Researcher: A methionine on a loop of the target, a DUF3553 domain-containing protein from the Bacteroidota/Chlorobiota group, meets two helices of an 81-residue minibinder.

The target is: MSQKPIREPAQKQRRASPYRLELLPVVPAYHRRARRKKELKEGQLVYYGPMPLYYGIGEVKQVVGSYVAVDFRGTGLLGVHEDVLSEEYLIPIPPATLPLL

The starting binder is: GPSIKDIILEIFNIFVAIFKALKDDMTSSERSEMKQLLDEFKDFLFSIKNPNELSKEEWSRFIDILTRIIEFLKSVLRRLQ

Computed backbone of the complex, before any changes:
Amino acid sequence: MSQKPIREPAQKQRRASPYRLELLPVVPAYHRRARRKKELKEGQLVYYGPMPLYYGIGEVKQVVGSYVAVDFRGTGLLGVHEDVLSEEYLIPIPPATLPLL
Amino acid sequence: GPSIKDIILEIFNIFVAIFKALKDDMTSSERSEMKQLLDEFKDFLFSIKNPNELSKEEWSRFIDILTRIIEFLKSVLRRLQ
């Protein structure tokens, strides 16, 4: 008795997207010497500059001082959901840029 | 120029890219193990105190993480042949 897994071909993509995360520039931490905070707001879409493939694209859920809770919703390659990251390295994604990813 | 931390970050991002390339050929258990190893590497990167200089303890932990990822990837490739 043997069973092979049945591999289903991908259906046509209609809307859905893995984002093309490779198009997000890596911004290593040593390039960021911010003296001013960026003004991130709840609901804003961001990515984590040093590790864009790991985290993917997330939504700001809460800002507490210099730290930001971001829900990446499993869009990164490792399936990460919520994490708390330094605002200094979070890079906003303009709404006009998102469809191009 | 790039700090030591930035060079190590490049290595991390290369391993994530290798995971992207291999994940469809991994078992569920292998994917889980690679995710855990990459999470440990990420935690190591966040723990580095001086981006231009690692302590002896930090170097030892880095080498341990690298060795474990490399041995894991070798085991995956051995299974696939």

Modeller: That is target Met51, surrounded by binder Leu9 and Phe12 from helix 1 and Lys42, Leu45 and Phe46 from helix 2. None of these binders has been made or assayed, so structures and binding effects alike are predictions. Every swap is in the binder, and each mutant is compared with the baseline, the best design so far.

Researcher: Take phenylalanine 19 to serine, in helix 1, where the ring rests on target Leu78. The claim is that this mutant binds better. Agree or disagree?

Modeller: Disagree; it is predicted to bind far worse. No reliable pose emerges. A small, polar serine probably cannot cover the leucine as the ring does.

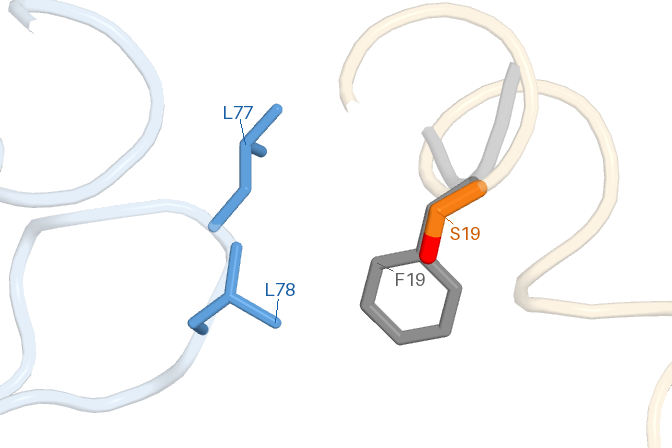
Phenylalanine 19 to serine, overlaid on the baseline pose, with the old side chain gray, the new one orange, and target Leu77 and Leu78 blue. Dashes in these pictures mark polar contacts in a single prediction; the description keeps to bonds found in a majority of the models.

Researcher: In helix 2, binder Phe46 touches target Tyr48, Met51 and Leu85. Which way does binding move with phenylalanine 46 to methionine?

Modeller: Sharply downward in the prediction, with no dependable placement. Methionine is also hydrophobic, which suggests that this patch needs the broad, rigid shape of a ring.

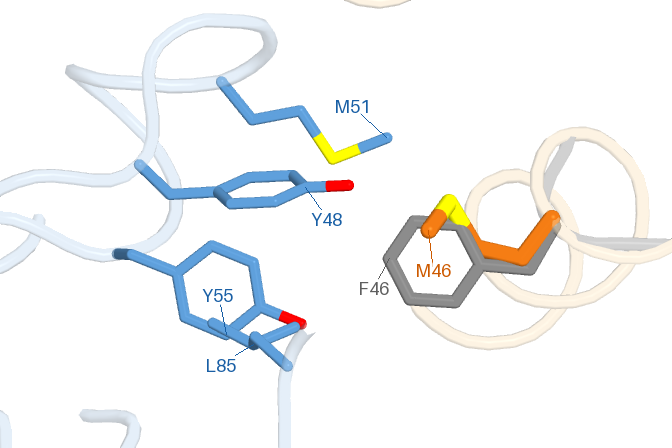
Phenylalanine 46 to methionine, overlaid on the baseline pose, with target Tyr48, Met51 and Leu85.

Researcher: Now combine lysine 5 to tyrosine and lysine 23 to phenylalanine, in helix 1, with threonine 27 to serine, in a loop. Lys23 grazes target Leu77; the others lack steady contacts. Would this mutant bind less well?

Modeller: No, it is predicted to bind better, and all three swaps enter the baseline. Binder Tyr5 lies against target Pro28, Ala29 and Tyr30. That target tyrosine also gains a hydrogen bond from the backbone of binder Ile48 and contact with binder Pro51. Binder Phe23 and Ser27 make no lasting contact, so Tyr5 is a plausible contributor, but this mutant cannot separate them.

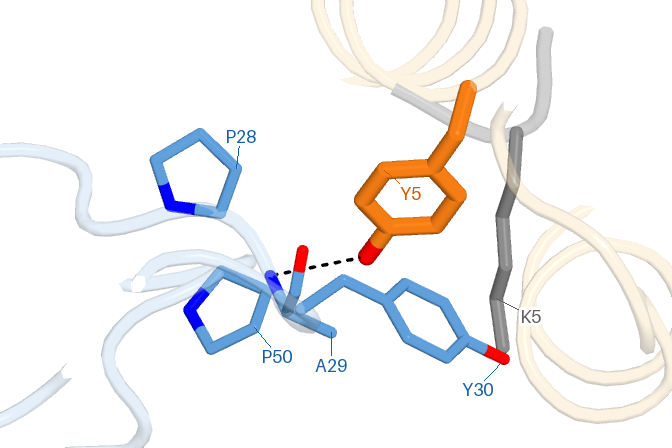
Lysine 5 to tyrosine, with target Pro28, Ala29, Tyr30 and Pro50.

Researcher: Binder Lys42 lies along target Met51, Tyr54 and Tyr55. Does lysine 42 to valine make a weaker binder?

Modeller: Yes, weaker as modelled. Valine keeps target Met51 and Tyr54 but loses Tyr55. Binder Phe46 leaves target Met51 and Leu85, and binder Ile48 loses its hydrogen bond, though binder Phe19 gains target Leu77. Valine may be too short to stand in for lysine's long, flexible chain.

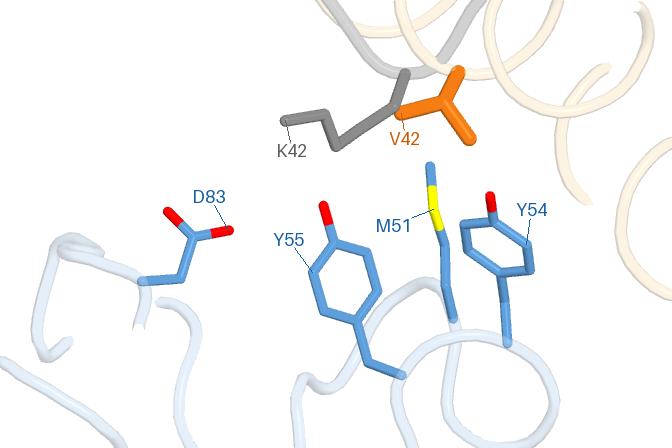
Lysine 42 to valine, with target Met51, Tyr54, Tyr55 and Asp83.

Researcher: Binder Tyr5 covers target Pro28, Ala29 and Tyr30. Should I expect tyrosine 5 to glutamine to boost binding?

Modeller: No, expect a steep decline. Glutamine finds no steady partner, and the bond from binder Ile48 to target Tyr30 disappears. This swap isolates position 5 and suggests that its ring holds the target loop against the binder.

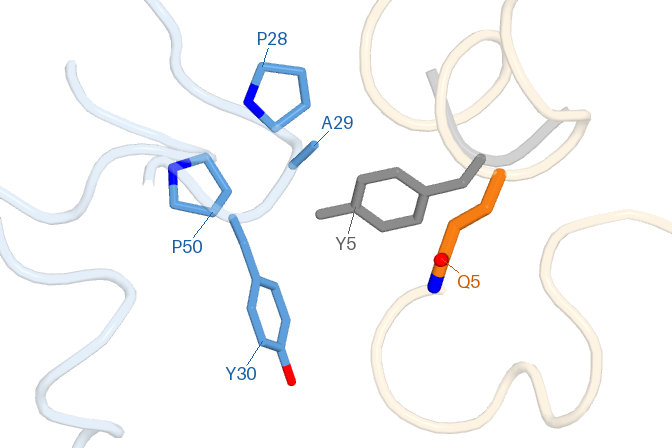
Tyrosine 5 to glutamine, with target Pro28, Ala29 and Tyr30.

Researcher: Lysine 42 to leucine replaces the chain touching target Met51, Tyr54 and Tyr55. Suppose I claim it beats the baseline. Do you agree?

Modeller: I disagree; computed binding is far worse, and the pose is uncertain. Hydrophobicity alone seems insufficient here; lysine's reach, unbranched shape or charge may matter.

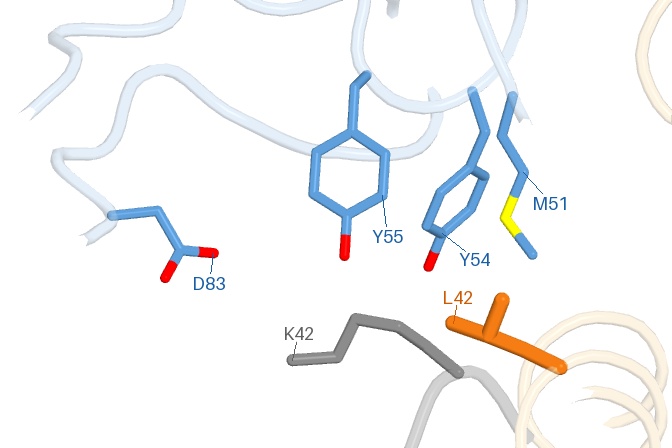
Lysine 42 to leucine, with target Met51, Tyr54, Tyr55 and Asp83.

Researcher: Binder Val16, in helix 1, nestles among target Leu53, Tyr54, Leu77 and Leu78. In which direction does valine 16 to tyrosine take binding?

Modeller: Far downward, by prediction, without a credible bound arrangement. The space around valine is probably too tight for a large ring with a polar tip.

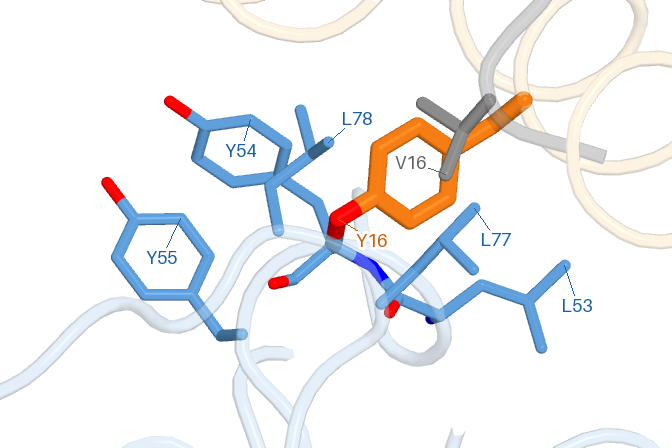
Valine 16 to tyrosine, with target Leu53, Tyr54, Leu77 and Leu78.

Researcher: Consider leucine 9 to isoleucine, valine 16 to tryptophan and lysine 49 to phenylalanine. Leu9 touches target Pro28, Pro50 and Met51, Val16 fills that same pocket, and Lys49, in a binder loop, brushes target Tyr30. Would this mutant bind less well?

Modeller: Yes, much less well in the prediction, which settles on no pose. Crowding by tryptophan would fit the tyrosine result at position 16, but the other swaps may contribute.

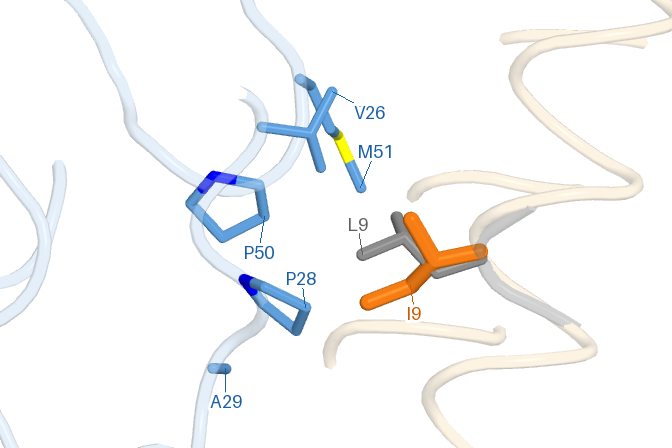
Leucine 9 to isoleucine, overlaid on the baseline pose, with target Pro28, Pro50 and Met51.

Researcher: Binder Asp6, in helix 1, hydrogen-bonds to target His31. Does aspartate 6 to methionine weaken binding?

Modeller: No, predicted binding is about unchanged, and the baseline stays. Methionine trades that bond for contact with target Pro28, while binder Phe19 and Lys35 pick up target Leu77. Either the bond matters little or the new packing offsets its loss.

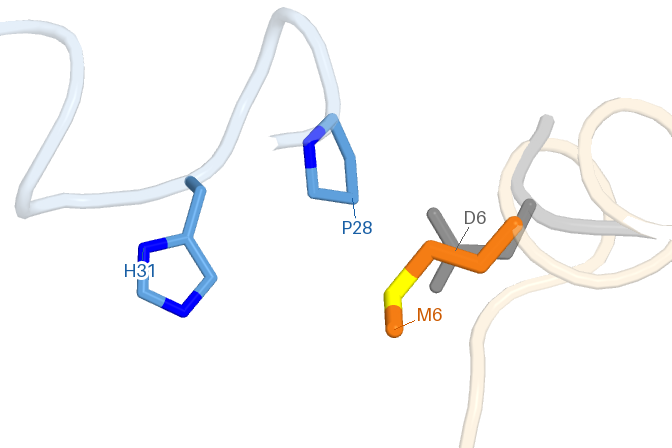
Aspartate 6 to methionine, with target Pro28 and His31.

Researcher: Take valine 16 to leucine, lysine 42 to histidine and leucine 45 to valine. Val16 sits in the target's leucine-rich pocket, Lys42 touches target Met51, Tyr54 and Tyr55, and Leu45 touches target Met51. Should I expect a boost?

Modeller: No, expect a large decline. The binder shifts: its Leu16 meets target Met51, Leu53 and Leu77, its His42 hydrogen-bonds to target Tyr48 while touching Met51 and Tyr54, and its Val45 keeps target Met51. Binder Phe46 exchanges target Met51 and Leu85 for Tyr89, and binder Ile48 loses its bond. The new contacts apparently cannot repay the disturbed fit, though no single swap can be blamed.

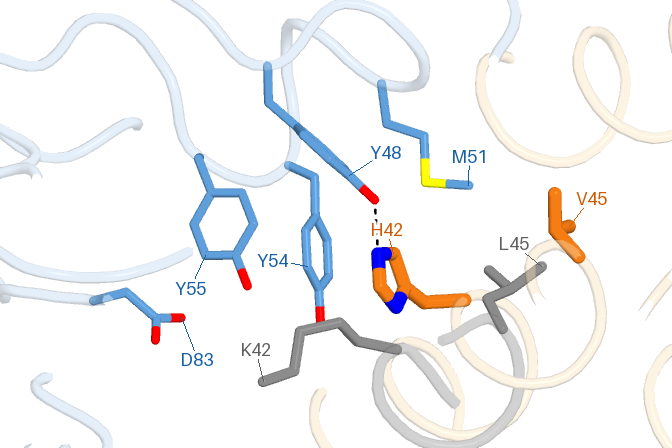
Lysine 42 to histidine and leucine 45 to valine, with target Tyr48, Met51 and Tyr54.

Researcher: Binder Asp39, in helix 2, hydrogen-bonds to target Tyr54. The claim is that aspartate 39 to tyrosine improves on the baseline. Agree or disagree?

Modeller: Agree, it is predicted to bind better and becomes the baseline. Yet the hydrogen bond goes, and the new ring only skims target Tyr54. The contacts do not explain the gain.

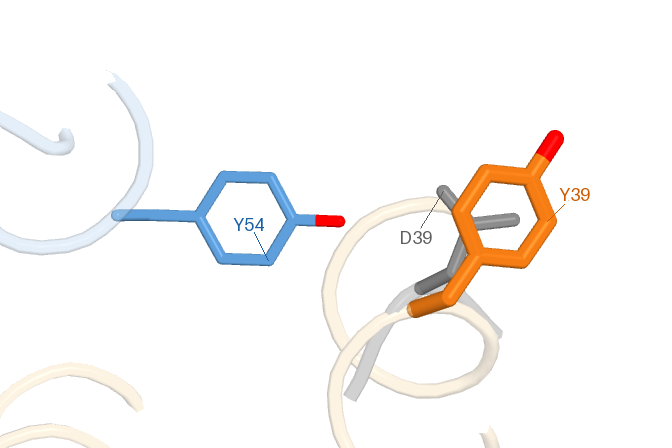
Aspartate 39 to tyrosine, with target Tyr54.

Researcher: In this baseline, binder Lys42 touches target Met51 and Tyr54 and forms a salt bridge with target Asp83. Which way does lysine 42 to tyrosine move binding?

Modeller: Steeply downward as computed, leaving no trustworthy pose. Tyrosine cannot supply the positive charge, and its ring may fit poorly where a slender chain lies.

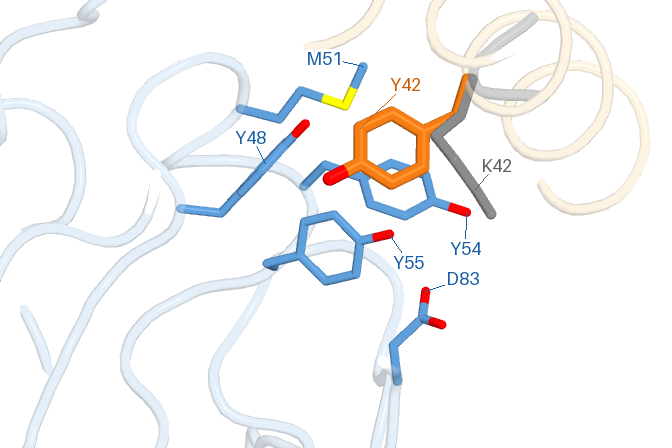
Lysine 42 to tyrosine, overlaid on the baseline pose, with target Met51, Tyr54 and Asp83.

Researcher: Binder Phe12 presses against target Met51 and Tyr54. Would the phenylalanine 12 to isoleucine mutant bind less well?

Modeller: Yes, far less well by prediction, and its placement is unresolved. Aromatic rings pair well with methionine sulfur and with other rings, and the shorter, branched isoleucine probably cannot span both partners.

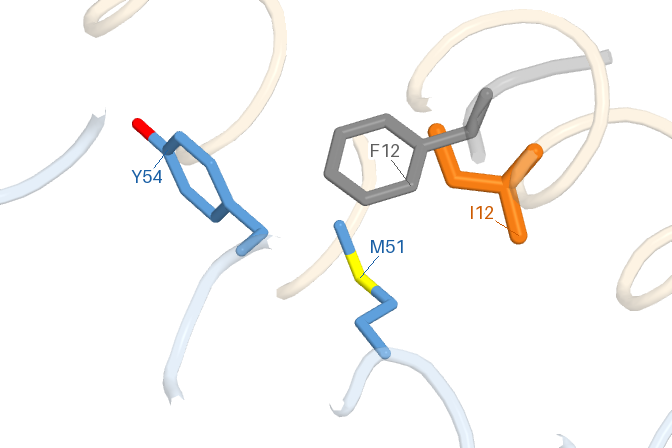
Phenylalanine 12 to isoleucine, with target Met51 and Tyr54.

Researcher: Now leucine 9 to glutamine, lysine 42 to arginine and phenylalanine 46 to serine. All three old residues touch target Met51, and their other target partners include Pro28, Asp83 and Tyr48, respectively. Is this a weaker binder?

Modeller: Yes, much weaker as modelled, with no convincing complex. Losing two hydrophobic side chains around the methionine is a likely cause. Arginine keeps the charge, but its own effect cannot be read here.

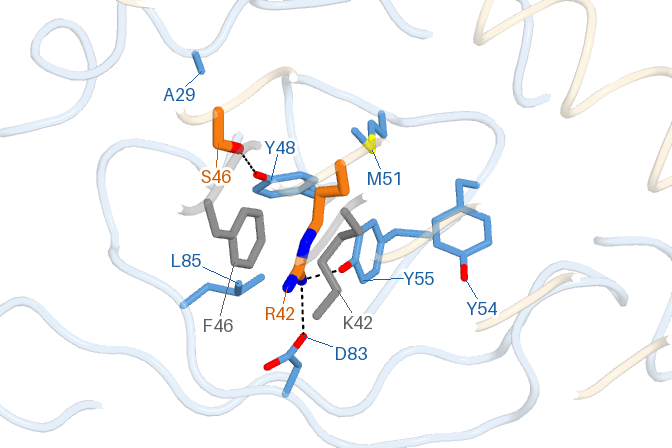
Lysine 42 to arginine and phenylalanine 46 to serine, with target Tyr48, Met51, Asp83 and Leu85.

Researcher: What about tyrosine 5 to phenylalanine, leucine 9 to isoleucine and tyrosine 39 to methionine? Tyr5 covers target Pro28 through Tyr30, Leu9 touches target Pro28, Pro50 and Met51, and Tyr39 grazes target Tyr54. Is a boost likely?

Modeller: No, expect a large drop. Binder Phe5 only brushes target Ala29, Ile9 keeps just target Pro50, and Met39 skims target Tyr54 and Leu78. Binder Pro2 and Asp6 gain contact with target Tyr30, but binder Asp6 and Ile48 lose their hydrogen bonds, and Phe46 leaves target Met51. Together these modest swaps seem to loosen the fit, with their separate shares unknown.

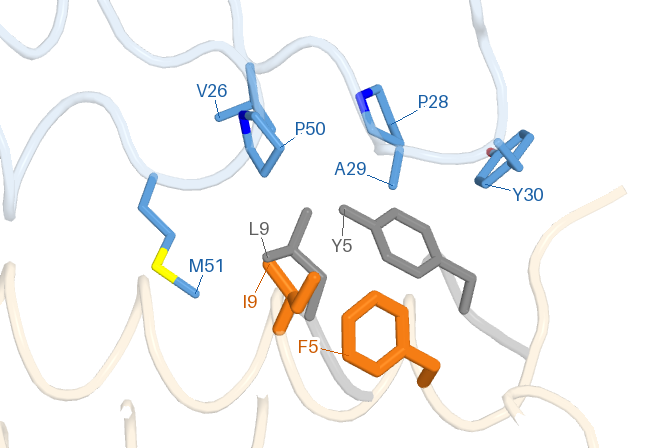
Leucine 9 to isoleucine and tyrosine 5 to phenylalanine, with target Pro28, Tyr30, Pro50 and Met51.

Researcher: Aspartate 6 to asparagine alters the residue bonded to target His31. I claim it binds better. Agree or disagree?

Modeller: Disagree; it is predicted to be about equal, so aspartate stays. Asparagine keeps the bond and adds contact with target Pro28. The negative charge appears dispensable, as it does with methionine.

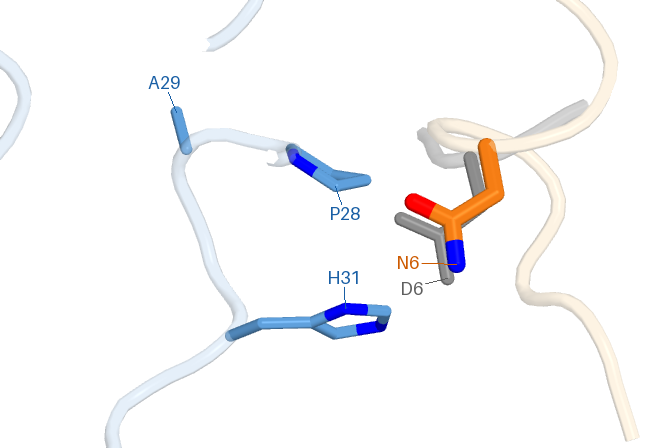
Aspartate 6 to asparagine, with target Pro28, Ala29 and His31.

Researcher: Take leucine 9 to methionine, asparagine 13 to phenylalanine and lysine 35 to arginine. Leu9 touches target Pro28, Pro50 and Met51; Asn13, in helix 1, hydrogen-bonds to the backbone of target Pro50; Lys35, in helix 2, leans on target Leu78. Which way does binding go?

Modeller: Strongly downward in the prediction, with no reliable pose. Phenylalanine's side chain cannot make that hydrogen bond and may crowd the loop, though the swaps are not separated.

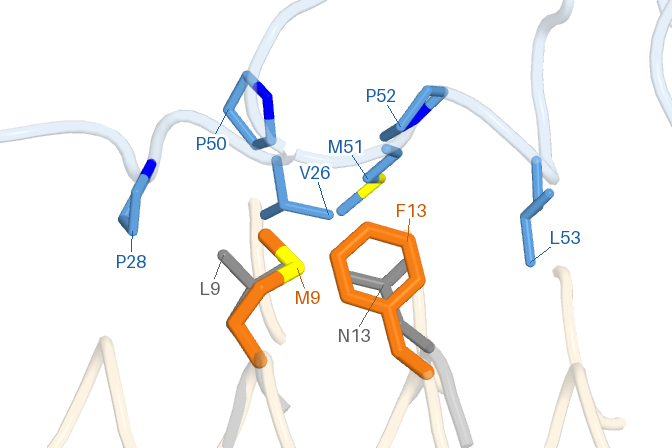
Asparagine 13 to phenylalanine and leucine 9 to methionine, overlaid on the baseline pose, with target Pro28, Pro50 and Met51.

Researcher: Consider phenylalanine 12 to tryptophan, asparagine 13 to tryptophan and phenylalanine 19 to valine. Phe12 meets target Met51 and Tyr54, Asn13 bonds to target Pro50, and Phe19 covers target Leu78. Would this mutant bind less well?

Modeller: Yes, far less well as computed, and no clear pose results. Two tryptophans could overfill the centre while valine leaves the leucine less covered; any of the three may contribute.

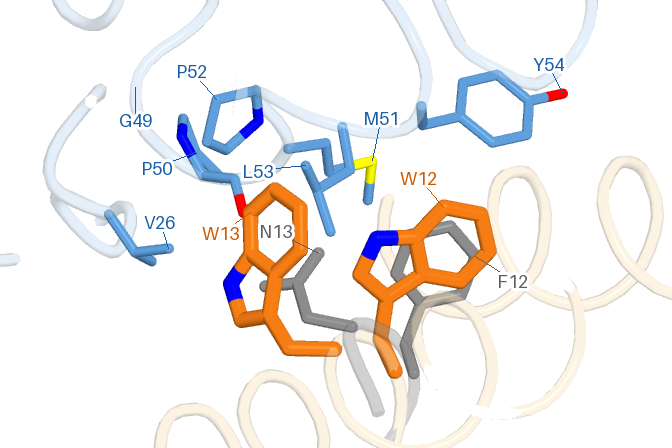
Asparagine 13 to tryptophan and phenylalanine 12 to tryptophan, overlaid on the baseline pose, with target Pro50, Met51 and Tyr54.

Researcher: Which design comes out best overall?

Modeller: The one carrying lysine 5 to tyrosine, lysine 23 to phenylalanine, threonine 27 to serine and aspartate 39 to tyrosine. It is predicted to bind far better than the start, with a confidently modelled interface.

Its sequence is: GPSIYDIILEIFNIFVAIFKALFDDMSSSERSEMKQLLYEFKDFLFSIKNPNELSKEEWSRFIDILTRIIEFLKSVLRRLQ

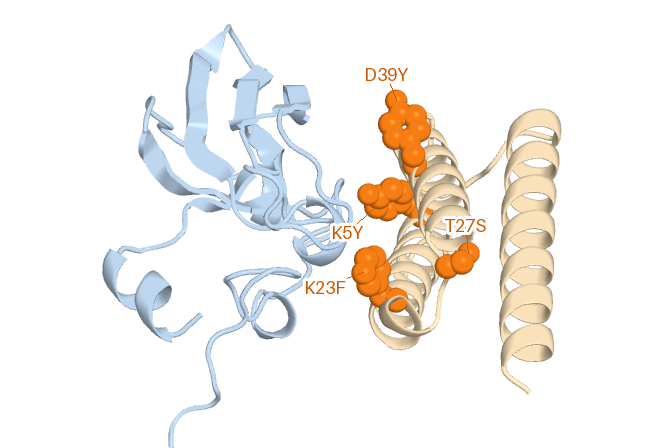
The final complex, with the target pale blue, the binder pale orange and side chains that differ from the start as orange spheres.

Researcher: What does this target want from a binder?

Modeller: The predictions favor a closely fitted hydrophobic collar around target Met51: phenylalanine at binder positions 12 and 46, and lysine at 42, whose slender chain can also reach target Asp83. Binder Leu9 and Leu45 complete the collar and Asn13 bonds to the neighbouring target backbone, though these three change only in combined mutants. On one flank, the predictions favor binder Tyr5 against target Pro28 through Tyr30. On the other, they favor a compact Val16 and an aromatic Phe19 from the binder against the target's leucines.

Binder position 6 tolerates methionine or asparagine, and position 39 does better with tyrosine than aspartate, for unclear reasons. The predictions argue against large rings at 16, giving up the rings at 5, 12, 19 or 46, and putting branched or aromatic side chains at 42. Around the methionine, even exchanging one hydrophobic shape for another can cost much of the predicted binding.